# A nanobody against the strand surface of a sigma-54 modulation protein

The site on this sigma-54 modulation protein from Alphaproteobacteria posed a problem of mixed chemistry. It was built almost entirely of β-strands, with arginines and acidic residues lying close to threonines, valine and leucines. A binder had to cover the nonpolar groups while giving the neighbouring charges either partners or access to water. Every structure described here was computed, and every statement about binding is a prediction, with no measurement behind it.

Target sequence: MKMTDLRVRVTGRNLDVGETMRTKITEDLNRGIARYSSSRDGDAVVTLSKERHLYIVEILLHLDSKVSLEVKADAAEPHAAFAQALEKIEKRVRRTKRKLTDHHNSEKEKGLAAD

Starting nanobody sequence: EVQLVESGGGLVQAGGSLRLSCAASGSIFSDSLLRWYRQAPGKQRELVASIFTARLIFYVDSVKGRFTISRDNAENTLYLQMNSLKPEDTAVYYCWDLDLSSSNSEYWGQGTQVTVSS

The two are predicted to dock like this:
């Protein structure tokens, strides 16, 4: 198998997460994040919980040796909380990957500083 | 039922090291999301580090590079190696376990005191 997938574990903290929601989360994370994984399998744990009137989603992510991140988001609806968490972690993955590429490509030829 | 017992805390001078342990009674660590939290007097409990697998690890910025979280599933024990300790690290440290296998049950330890003097 040539394809490398993000291995996603979805769980609830004192909350049952249905199969449809598990599948949606797994598909959305793979669609949004797995393309940033170079040639290695990534892993993620997604935790959903409810505090009072808010759903909270936490994503712990490992894409490769240099990218390990955790984000948290909340919203009144569980799908919205996940969408916000996904957006946050996508932005941080993009920023982190860009910094690694810029450092590698610009180091010696442009002096020691890169933007 | 899982019970978590922290140990390894104590008084240490700034710059020193401590290793915290969290032993689980019962069984379960093989499929658990594990965390260390800490709480200084008068402050809210805060996350320190998370671990699910050897690759799935996170540290808050204030401890990154100084603390190392690890786990030994054969011994059902979670560890926190704390190096280059600062007075700001003074807190009660708590072990946290979310069992992902069947019940999604959450467990807390009772905490161990870490005091870092100048």
């Amino acid at each position: 198998m040539k394809m490398t997938d993000l291995r996603v574990r979805v769980t609830g903290r004192n909350l049952d997460v249905g199969e449809t929601m598990r599948t949606k989360i797994t598909e959305d994370l793979n669609r949004g994040i797995a393309r940033y994984s170079s040639s290695r399998d990534g892993d993620a744990v997604v935790t959903l919980s409810k505090e009072r009137h808010l759903y909270i989603v936490e994503i712990l992510l490992h894409l490769d040796s240099k990218v390990s991140l955790e984000v948290k988001a909340d919203a009144a609806e569980p799908h919205a909380a996940f969408a916000q968490a996904l957006e946050k972690i996508e932005k941080r993955v993009r920023r982190t990957k860009r910094k690694l590429t810029d450092h590698h490509n610009s180091e010696k030829e442009k002096g020691l500083a890169a933007d | 039922e899982v019970q978590l017992v922290e140990s390894g805390g104590g008084l240490v001078q700034a710059g020193g090291s401590l290793r915290l342990s969290c032993a689980a009674s019962g069984s379960i660590f093989s499929d658990s999301l594990l965390r260390w939290y800490r709480q200084a007097p008068g402050k809210q409990r805060e996350l320190v580090a998370s671990i699910f697998t050897a690759r799935l690890i996170f540290y808050v910025d204030s401890v990154k590079g100084r603390f190392t979280i690890s786990r030994d599933n054969a011994e059902n024990t979670l560890y926190l190696q704390m190096n280059s300790l600062k007075p700001e690290d003074t807190a009660v440290y708590y072990c946290w376990d979310l069992d992902l296998s069947s019940s999604n049950s959450e467990y807390w330890g009772q905490g161990t005191q870490v005091t870092v003097s100048s």

Residues are numbered sequentially along each chain, without an antibody numbering scheme. In the starting model, the nanobody's CDR1 formed salt bridges, its CDR2 lay across the target's strands from D41 to E70, and its CDR3 ran along the target's R9 to R13. Each trial made one or two swaps in the working design, the best nanobody so far, and was judged against it.

Trial 1. D31Y and L33H changed CDR1, where D31 had formed a salt bridge with the target's R9 and L33 had grazed the target's T47 and L60. The pair was predicted to weaken binding greatly. No reliable complex emerged, so new contacts could not be read. Losing the charge opposite R9 may have mattered, as may placing a polar ring near a leucine.

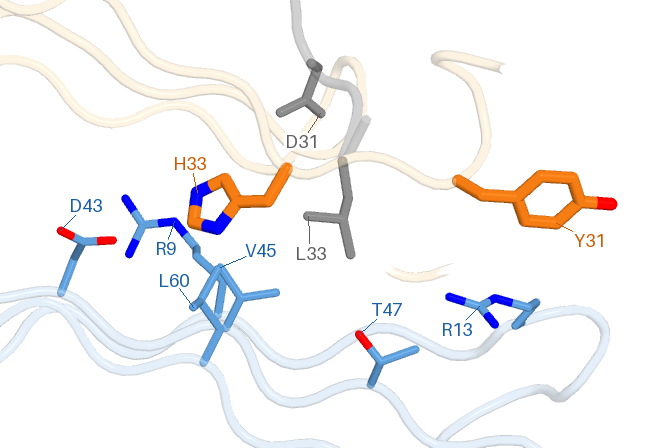
L33H and D31Y near the target's R9, T47 and L60, with old side chains in gray, new ones in orange and target residues in blue. The close-ups each come from a single predicted structure, whose polar contacts are dashed; some don't hold up in repeat predictions, and the text doesn't count them.

Trial 2. L56A and F58L shrank two CDR2 side chains. L56 had nestled among the target's D43, A44, L60, L61 and H62, while F58 had rested on the target's L69 and E70. This variant was expected to be a much weaker binder and had no dependable pose. Both swaps removed nonpolar surface, which probably left the strands less well covered.

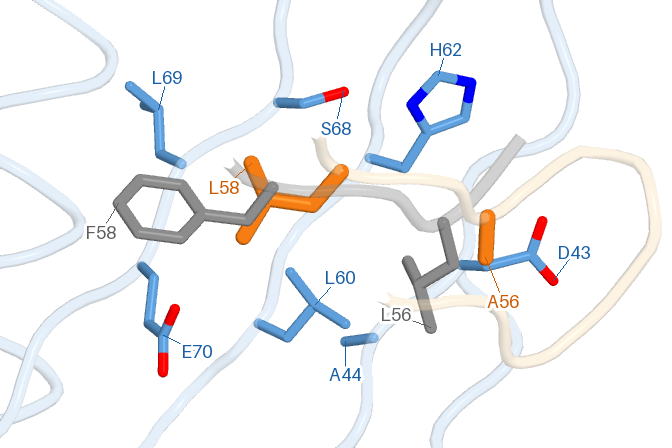
L56A and F58L with the target's D43, L60, H62, L69 and E70.

Trial 3. D31G removed the nanobody's partner for the target's R9, and L56R put a charge where leucine had lain against the target's L60 and L61. Predicted binding weakened sharply, and the nanobody could not be placed with confidence. Although the target's D43 was nearby, arginine may have been too long and polar for the spot, and the missing aspartate could equally have been responsible.

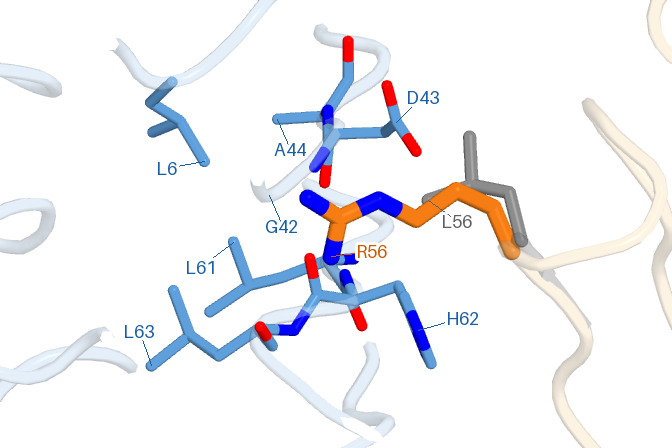
L56R, laid onto the earlier design's pose, near the target's D43, A44, L61 and H62.

Trial 4. D31E lengthened the acid that had paired with the target's R9, and L56F enlarged the side chain seated by the target's L60 and H62. A far weaker binder was predicted, with no trustworthy pose. Since charge and nonpolar character were both preserved, reach or shape probably mattered at one or both positions.

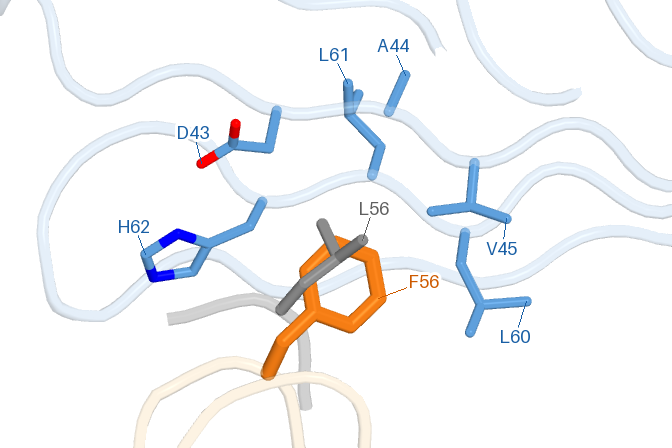
L56F beside the target's D43, V45, L60 and H62.

Trial 5. L100S was a single swap in CDR3. L100 had leaned on the target's T11 and hydrogen-bonded through its backbone to the target's R9. The swap was predicted to weaken binding severely, and the bound arrangement became uncertain. Serine has the same backbone groups, so the loss suggested that the side chain's nonpolar bulk had helped hold the loop in place.

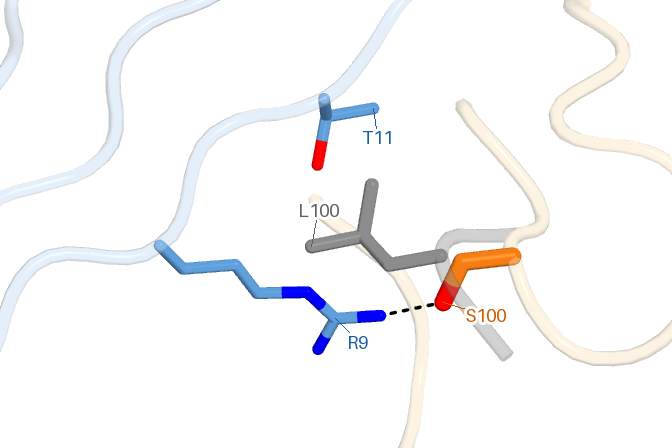
L100S with the target's R9 and T11.

Trial 6. L100I and N104F altered CDR3, where L100 had touched the target's R9 and T11, and N104 had hydrogen-bonded to that same threonine. Together they were expected to give a much weaker binder. No convincing pose was found. Isoleucine branches close to the backbone and might have fitted poorly, while phenylalanine could not supply asparagine's side-chain hydrogen bond.

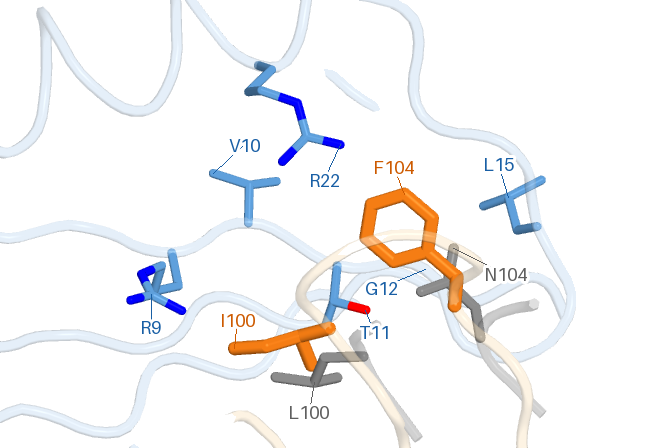
N104F and L100I near the target's R9, T11 and G12.

Trial 7. D31N and N104D traded amide and acid at the nanobody residues that had bonded to the target's R9 and T11, respectively. The prediction was for greatly weakened binding, without a settled pose. Shapes and net charge hardly changed, which suggested that the placement of the charge, or of a hydrogen-bond donor, was important.

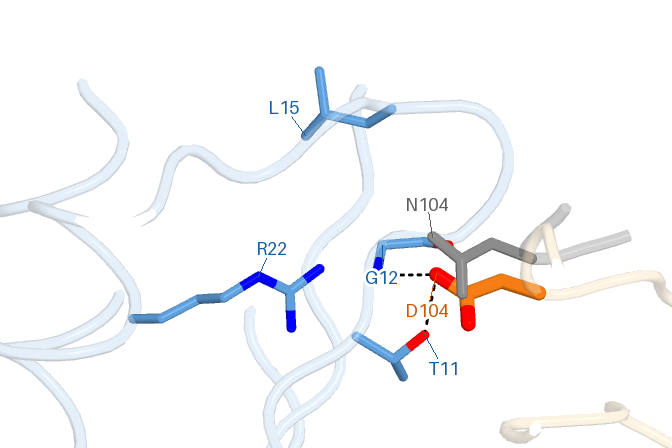
N104D near the target's T11, G12 and R22.

Trial 8. In CDR2, S50L replaced a hydroxyl that had bonded to the target's E70, and F52M replaced a ring that had covered the target's V45. The variant was predicted to bind far more weakly and lacked a credible pose. Leucine may have crowded the glutamate while denying it a partner, or methionine may have been a poor substitute for the flat ring.

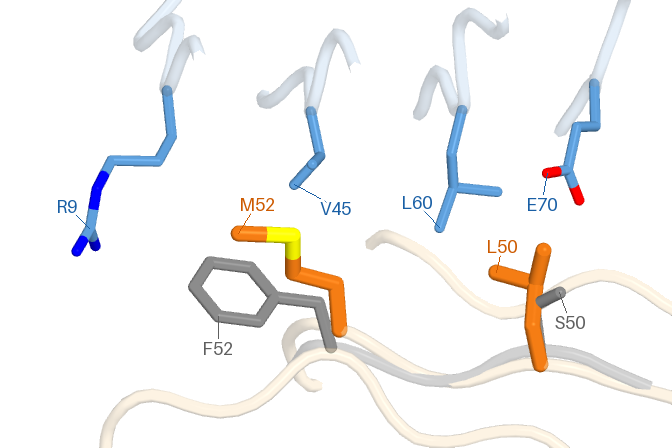
F52M and S50L, laid onto the earlier design's pose, with the target's R9, V45, L60 and E70.

Trial 9. L100M exchanged the CDR3 leucine that had lain on the target's T11 and made a backbone hydrogen bond to the target's R9. It was predicted to strengthen binding, and the variant became the working design. Methionine kept both interactions and also packed against the target's R9 and V45. Its longer, unbranched chain probably reached nonpolar surface that leucine had missed.

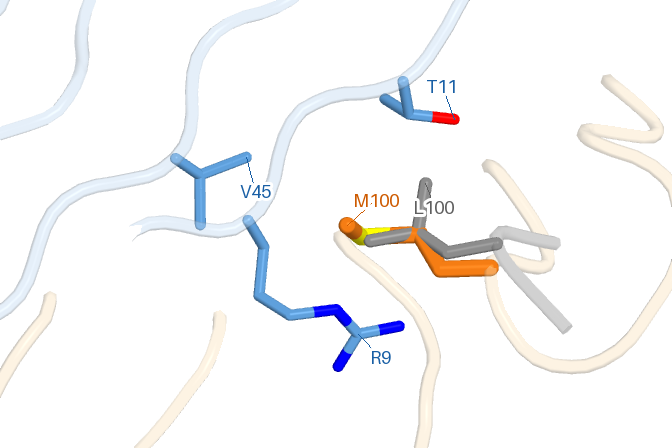
L100M with the target's R9, T11 and V45.

Trial 10. L33I was combined with R55Q. L33 had only brushed the target's V45, T47 and L60, whereas R55 had formed a salt bridge with the target's D43 and met the target's H62 through packing and a backbone hydrogen bond. Binding was predicted to weaken greatly, and no pose could be trusted. The lost charge pair was a plausible cause, though a cost from isoleucine could not be excluded.

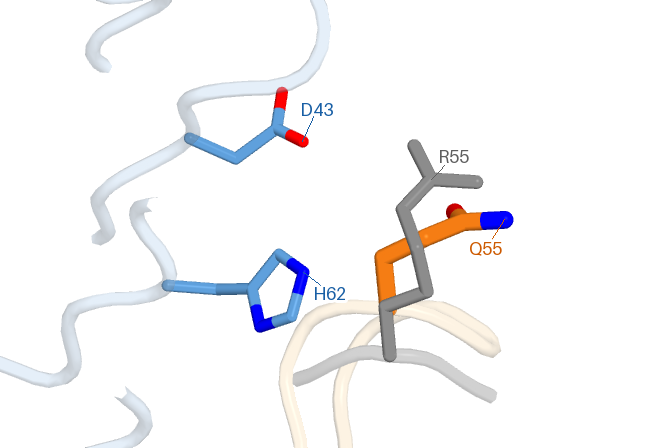
R55Q with the target's D43 and H62.

Trial 11. R35Y and L98V changed CDR1 and CDR3. R35 had formed salt bridges with the target's E58 and E70 while sitting near the like charge of the target's R13, on which L98 had packed. A much weaker binder was expected, and its position on the target was unresolved. Any relief from repulsion was apparently outweighed by the lost salt bridges, the shorter side chain at 98, or both.

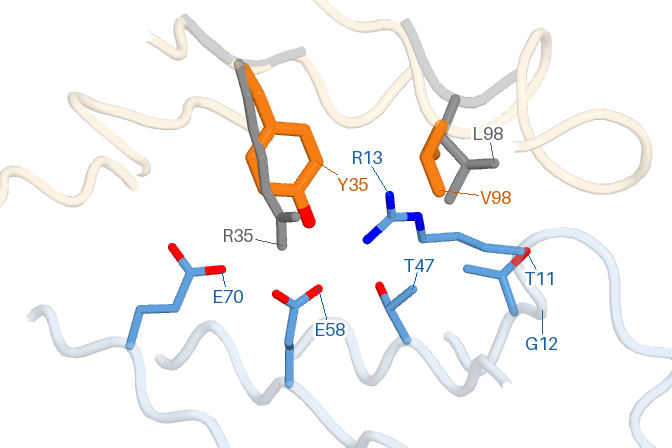
R35Y and L98V, laid onto the earlier design's pose, near the target's R13, E58 and E70.

Trial 12. W96Y reduced the CDR3 ring that had rested against the target's R13. Predicted binding was essentially unchanged, and the working design kept W96. Tyrosine made only glancing contact with R13, so close packing from this position seemed to contribute little.

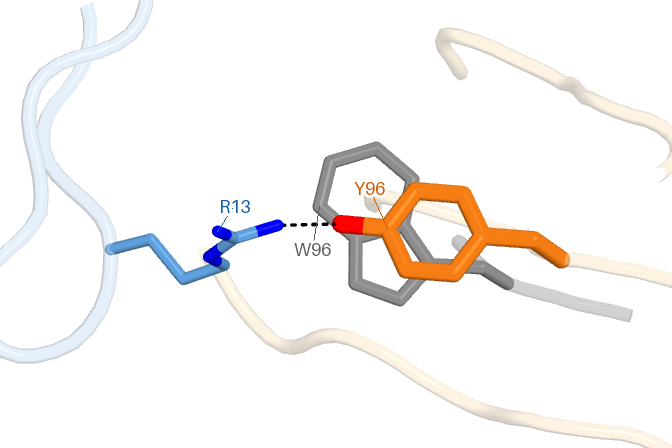
W96Y beside the target's R13.

Trial 13. S50Q and F58K replaced the CDR2 serine that had bonded to the target's E70 and the ring that had lain over the target's L69 and E70. These swaps were predicted to weaken binding drastically, leaving no reliable pose. Both new side chains could in principle bond to a glutamate, but glutamine may have needed too much room, and lysine offered no flat face for packing.

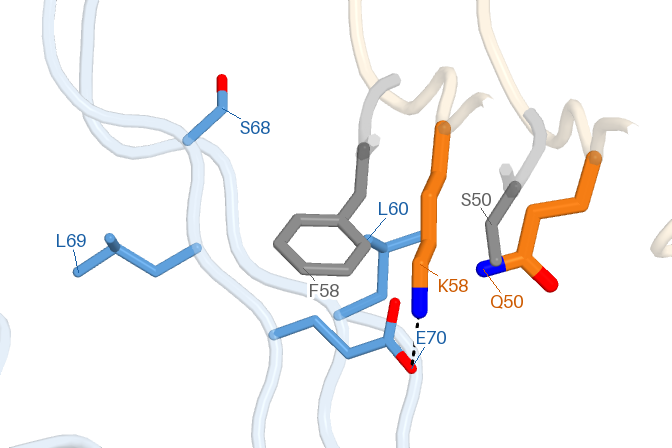
F58K and S50Q near the target's L60, L69 and E70.

Trial 14. F52Q removed the nanobody's ring from the target's V45, and L56Y introduced one where leucine had met the target's D43, L60, L61 and H62. The result was expected to be a far weaker binder, and the complex could not be modelled confidently. Glutamine probably covered valine poorly, and tyrosine may have been too bulky. Position 56 had never been changed alone, so its share remained uncertain.

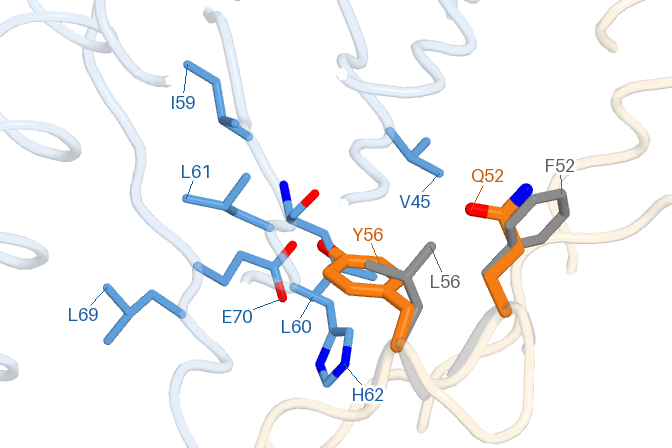
L56Y and F52Q, laid onto the earlier design's pose, with the target's V45, L60, L61 and H62.

Trial 15. L33F enlarged the CDR1 residue that had skimmed the target's V45, T47 and L60. It was predicted to leave binding about the same, and L33 was retained. Phenylalanine packed more fully against those same residues, so the contacts did not explain the lack of gain.

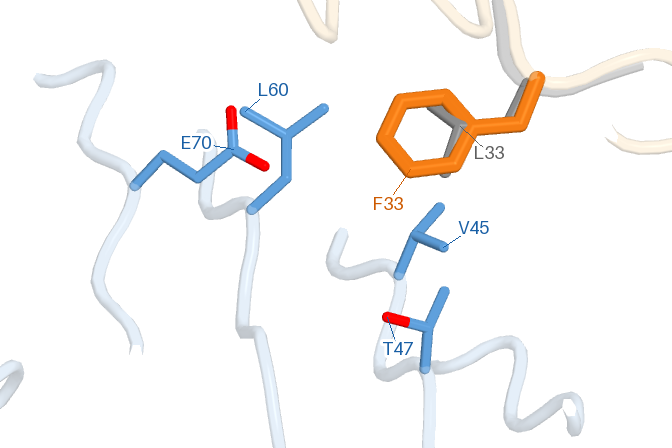
L33F with the target's V45, T47 and L60.

Trial 16. F52Y was paired with N104F. In the working design, F52 had packed on the target's V45 and N104 on the target's G12. The combination was predicted to weaken binding and was set aside. Both contacts survived, and Y52 added a hydrogen bond to the target's R9, but the nanobody's M100 lost its hold on V45. Either swap might have shifted CDR3 enough to offset the new bond.

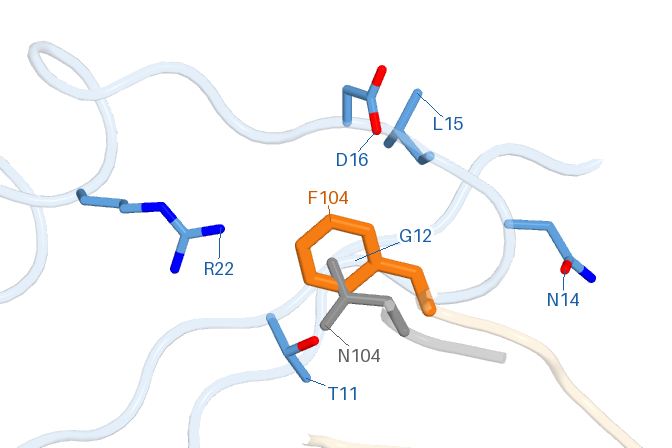
N104F near the target's T11, G12 and N14.

Trial 17. M100W replaced the methionine that had fitted against the target's R9, T11 and V45, with its backbone bonded to R9. A large weakening of binding was predicted, and no well-defined pose remained. With serine also disfavored, the position seemed to call for a nonpolar chain of moderate size, and the rigid indole was probably too broad.

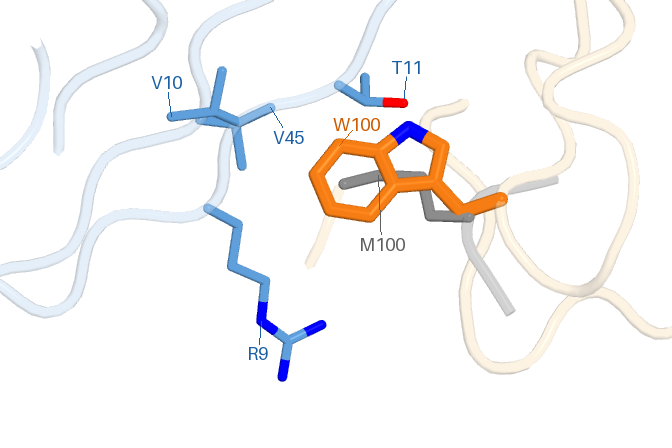
M100W with the target's R9, T11 and V45.

Trial 18. F58Y and L98F changed the CDR2 ring lying on the target's L69 and E70 and the CDR3 leucine lying on the target's R13. The variant was expected to be a stronger binder, and both swaps entered the working design. Y58 kept the earlier contacts, while F98 spread over the target's T11 as well as R13. That broader coverage could account for the gain, although neither swap was tested alone.

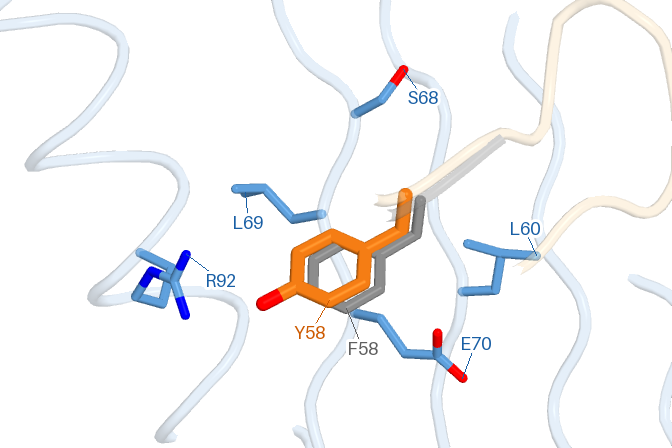
F58Y near the target's L69, E70 and R92.

Trial 19. F52Y was combined with S101G. F52 had covered the target's V45, and S101 in CDR3 had made no lasting contact with the target. The pair was predicted to strengthen binding and was adopted. Y52 stayed on V45 and hydrogen-bonded to the target's R9, G101 made no steady contact, and the nanobody's F98 now also reached the target's T47. Glycine may have let the loop settle differently. Because F52Y had also appeared in the less favorable variant of trial 16, the hydrogen bond alone could not take the credit.

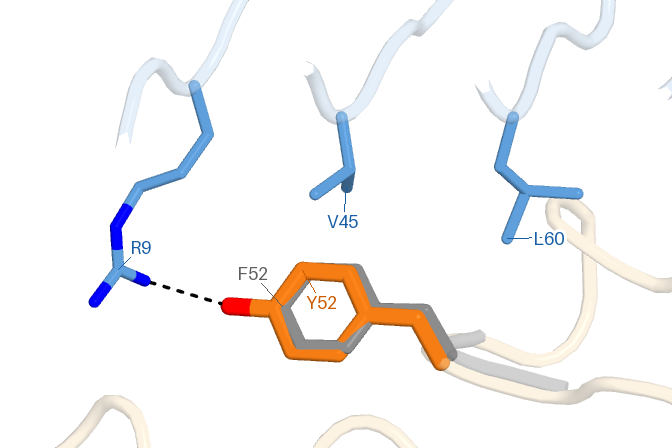
F52Y with the target's R9, V45 and L60.

The design from trial 19 was the best overall, carrying F52Y, F58Y, L98F, L100M and S101G. It was expected to be a much stronger binder than the starting nanobody, and its interface was modelled with confidence.

Final nanobody sequence: EVQLVESGGGLVQAGGSLRLSCAASGSIFSDSLLRWYRQAPGKQRELVASIYTARLIYYVDSVKGRFTISRDNAENTLYLQMNSLKPEDTAVYYCWDFDMGSSNSEYWGQGTQVTVSS

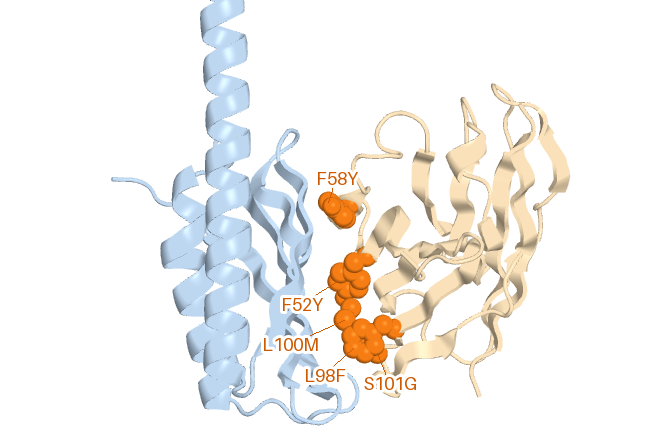
The final complex, with the target in pale blue, the nanobody in pale orange and the side chains that differ from the start as orange spheres.

The predictions favored a binder that kept its polar partners for the target's charges. In the final model, the nanobody's D31 paired with the target's R9, R35 with E58 and E70, and R55 with D43, while the small hydroxyl of S50 bonded to E70. Every variant that altered one of these binder residues was predicted to bind far more weakly, although each carried a second swap. At the edge of the site, the nanobody's N104 and S105 hydrogen-bonded to the target's N14.

Between the charges, the predictions favored nonpolar side chains of fitting shape. The clearest case was the binder's position 100, where flexible methionine covered the target's T11 and V45 and was preferred to leucine, serine and tryptophan. The best design also had leucine at 56 against the target's L60 to H62, tyrosine at 52 spanning V45 and R9, tyrosine at 58 over L69 and E70, and phenylalanine at 98 across T11, R13 and T47. Extra bulk at the binder's position 33 brought no predicted gain, and a smaller ring at 96 no clear loss. On this evidence, the changes to avoid were disturbing the salt bridges, enlarging S50, replacing L56, removing the rings at 52 and 58, and making position 100 either small and polar or very bulky.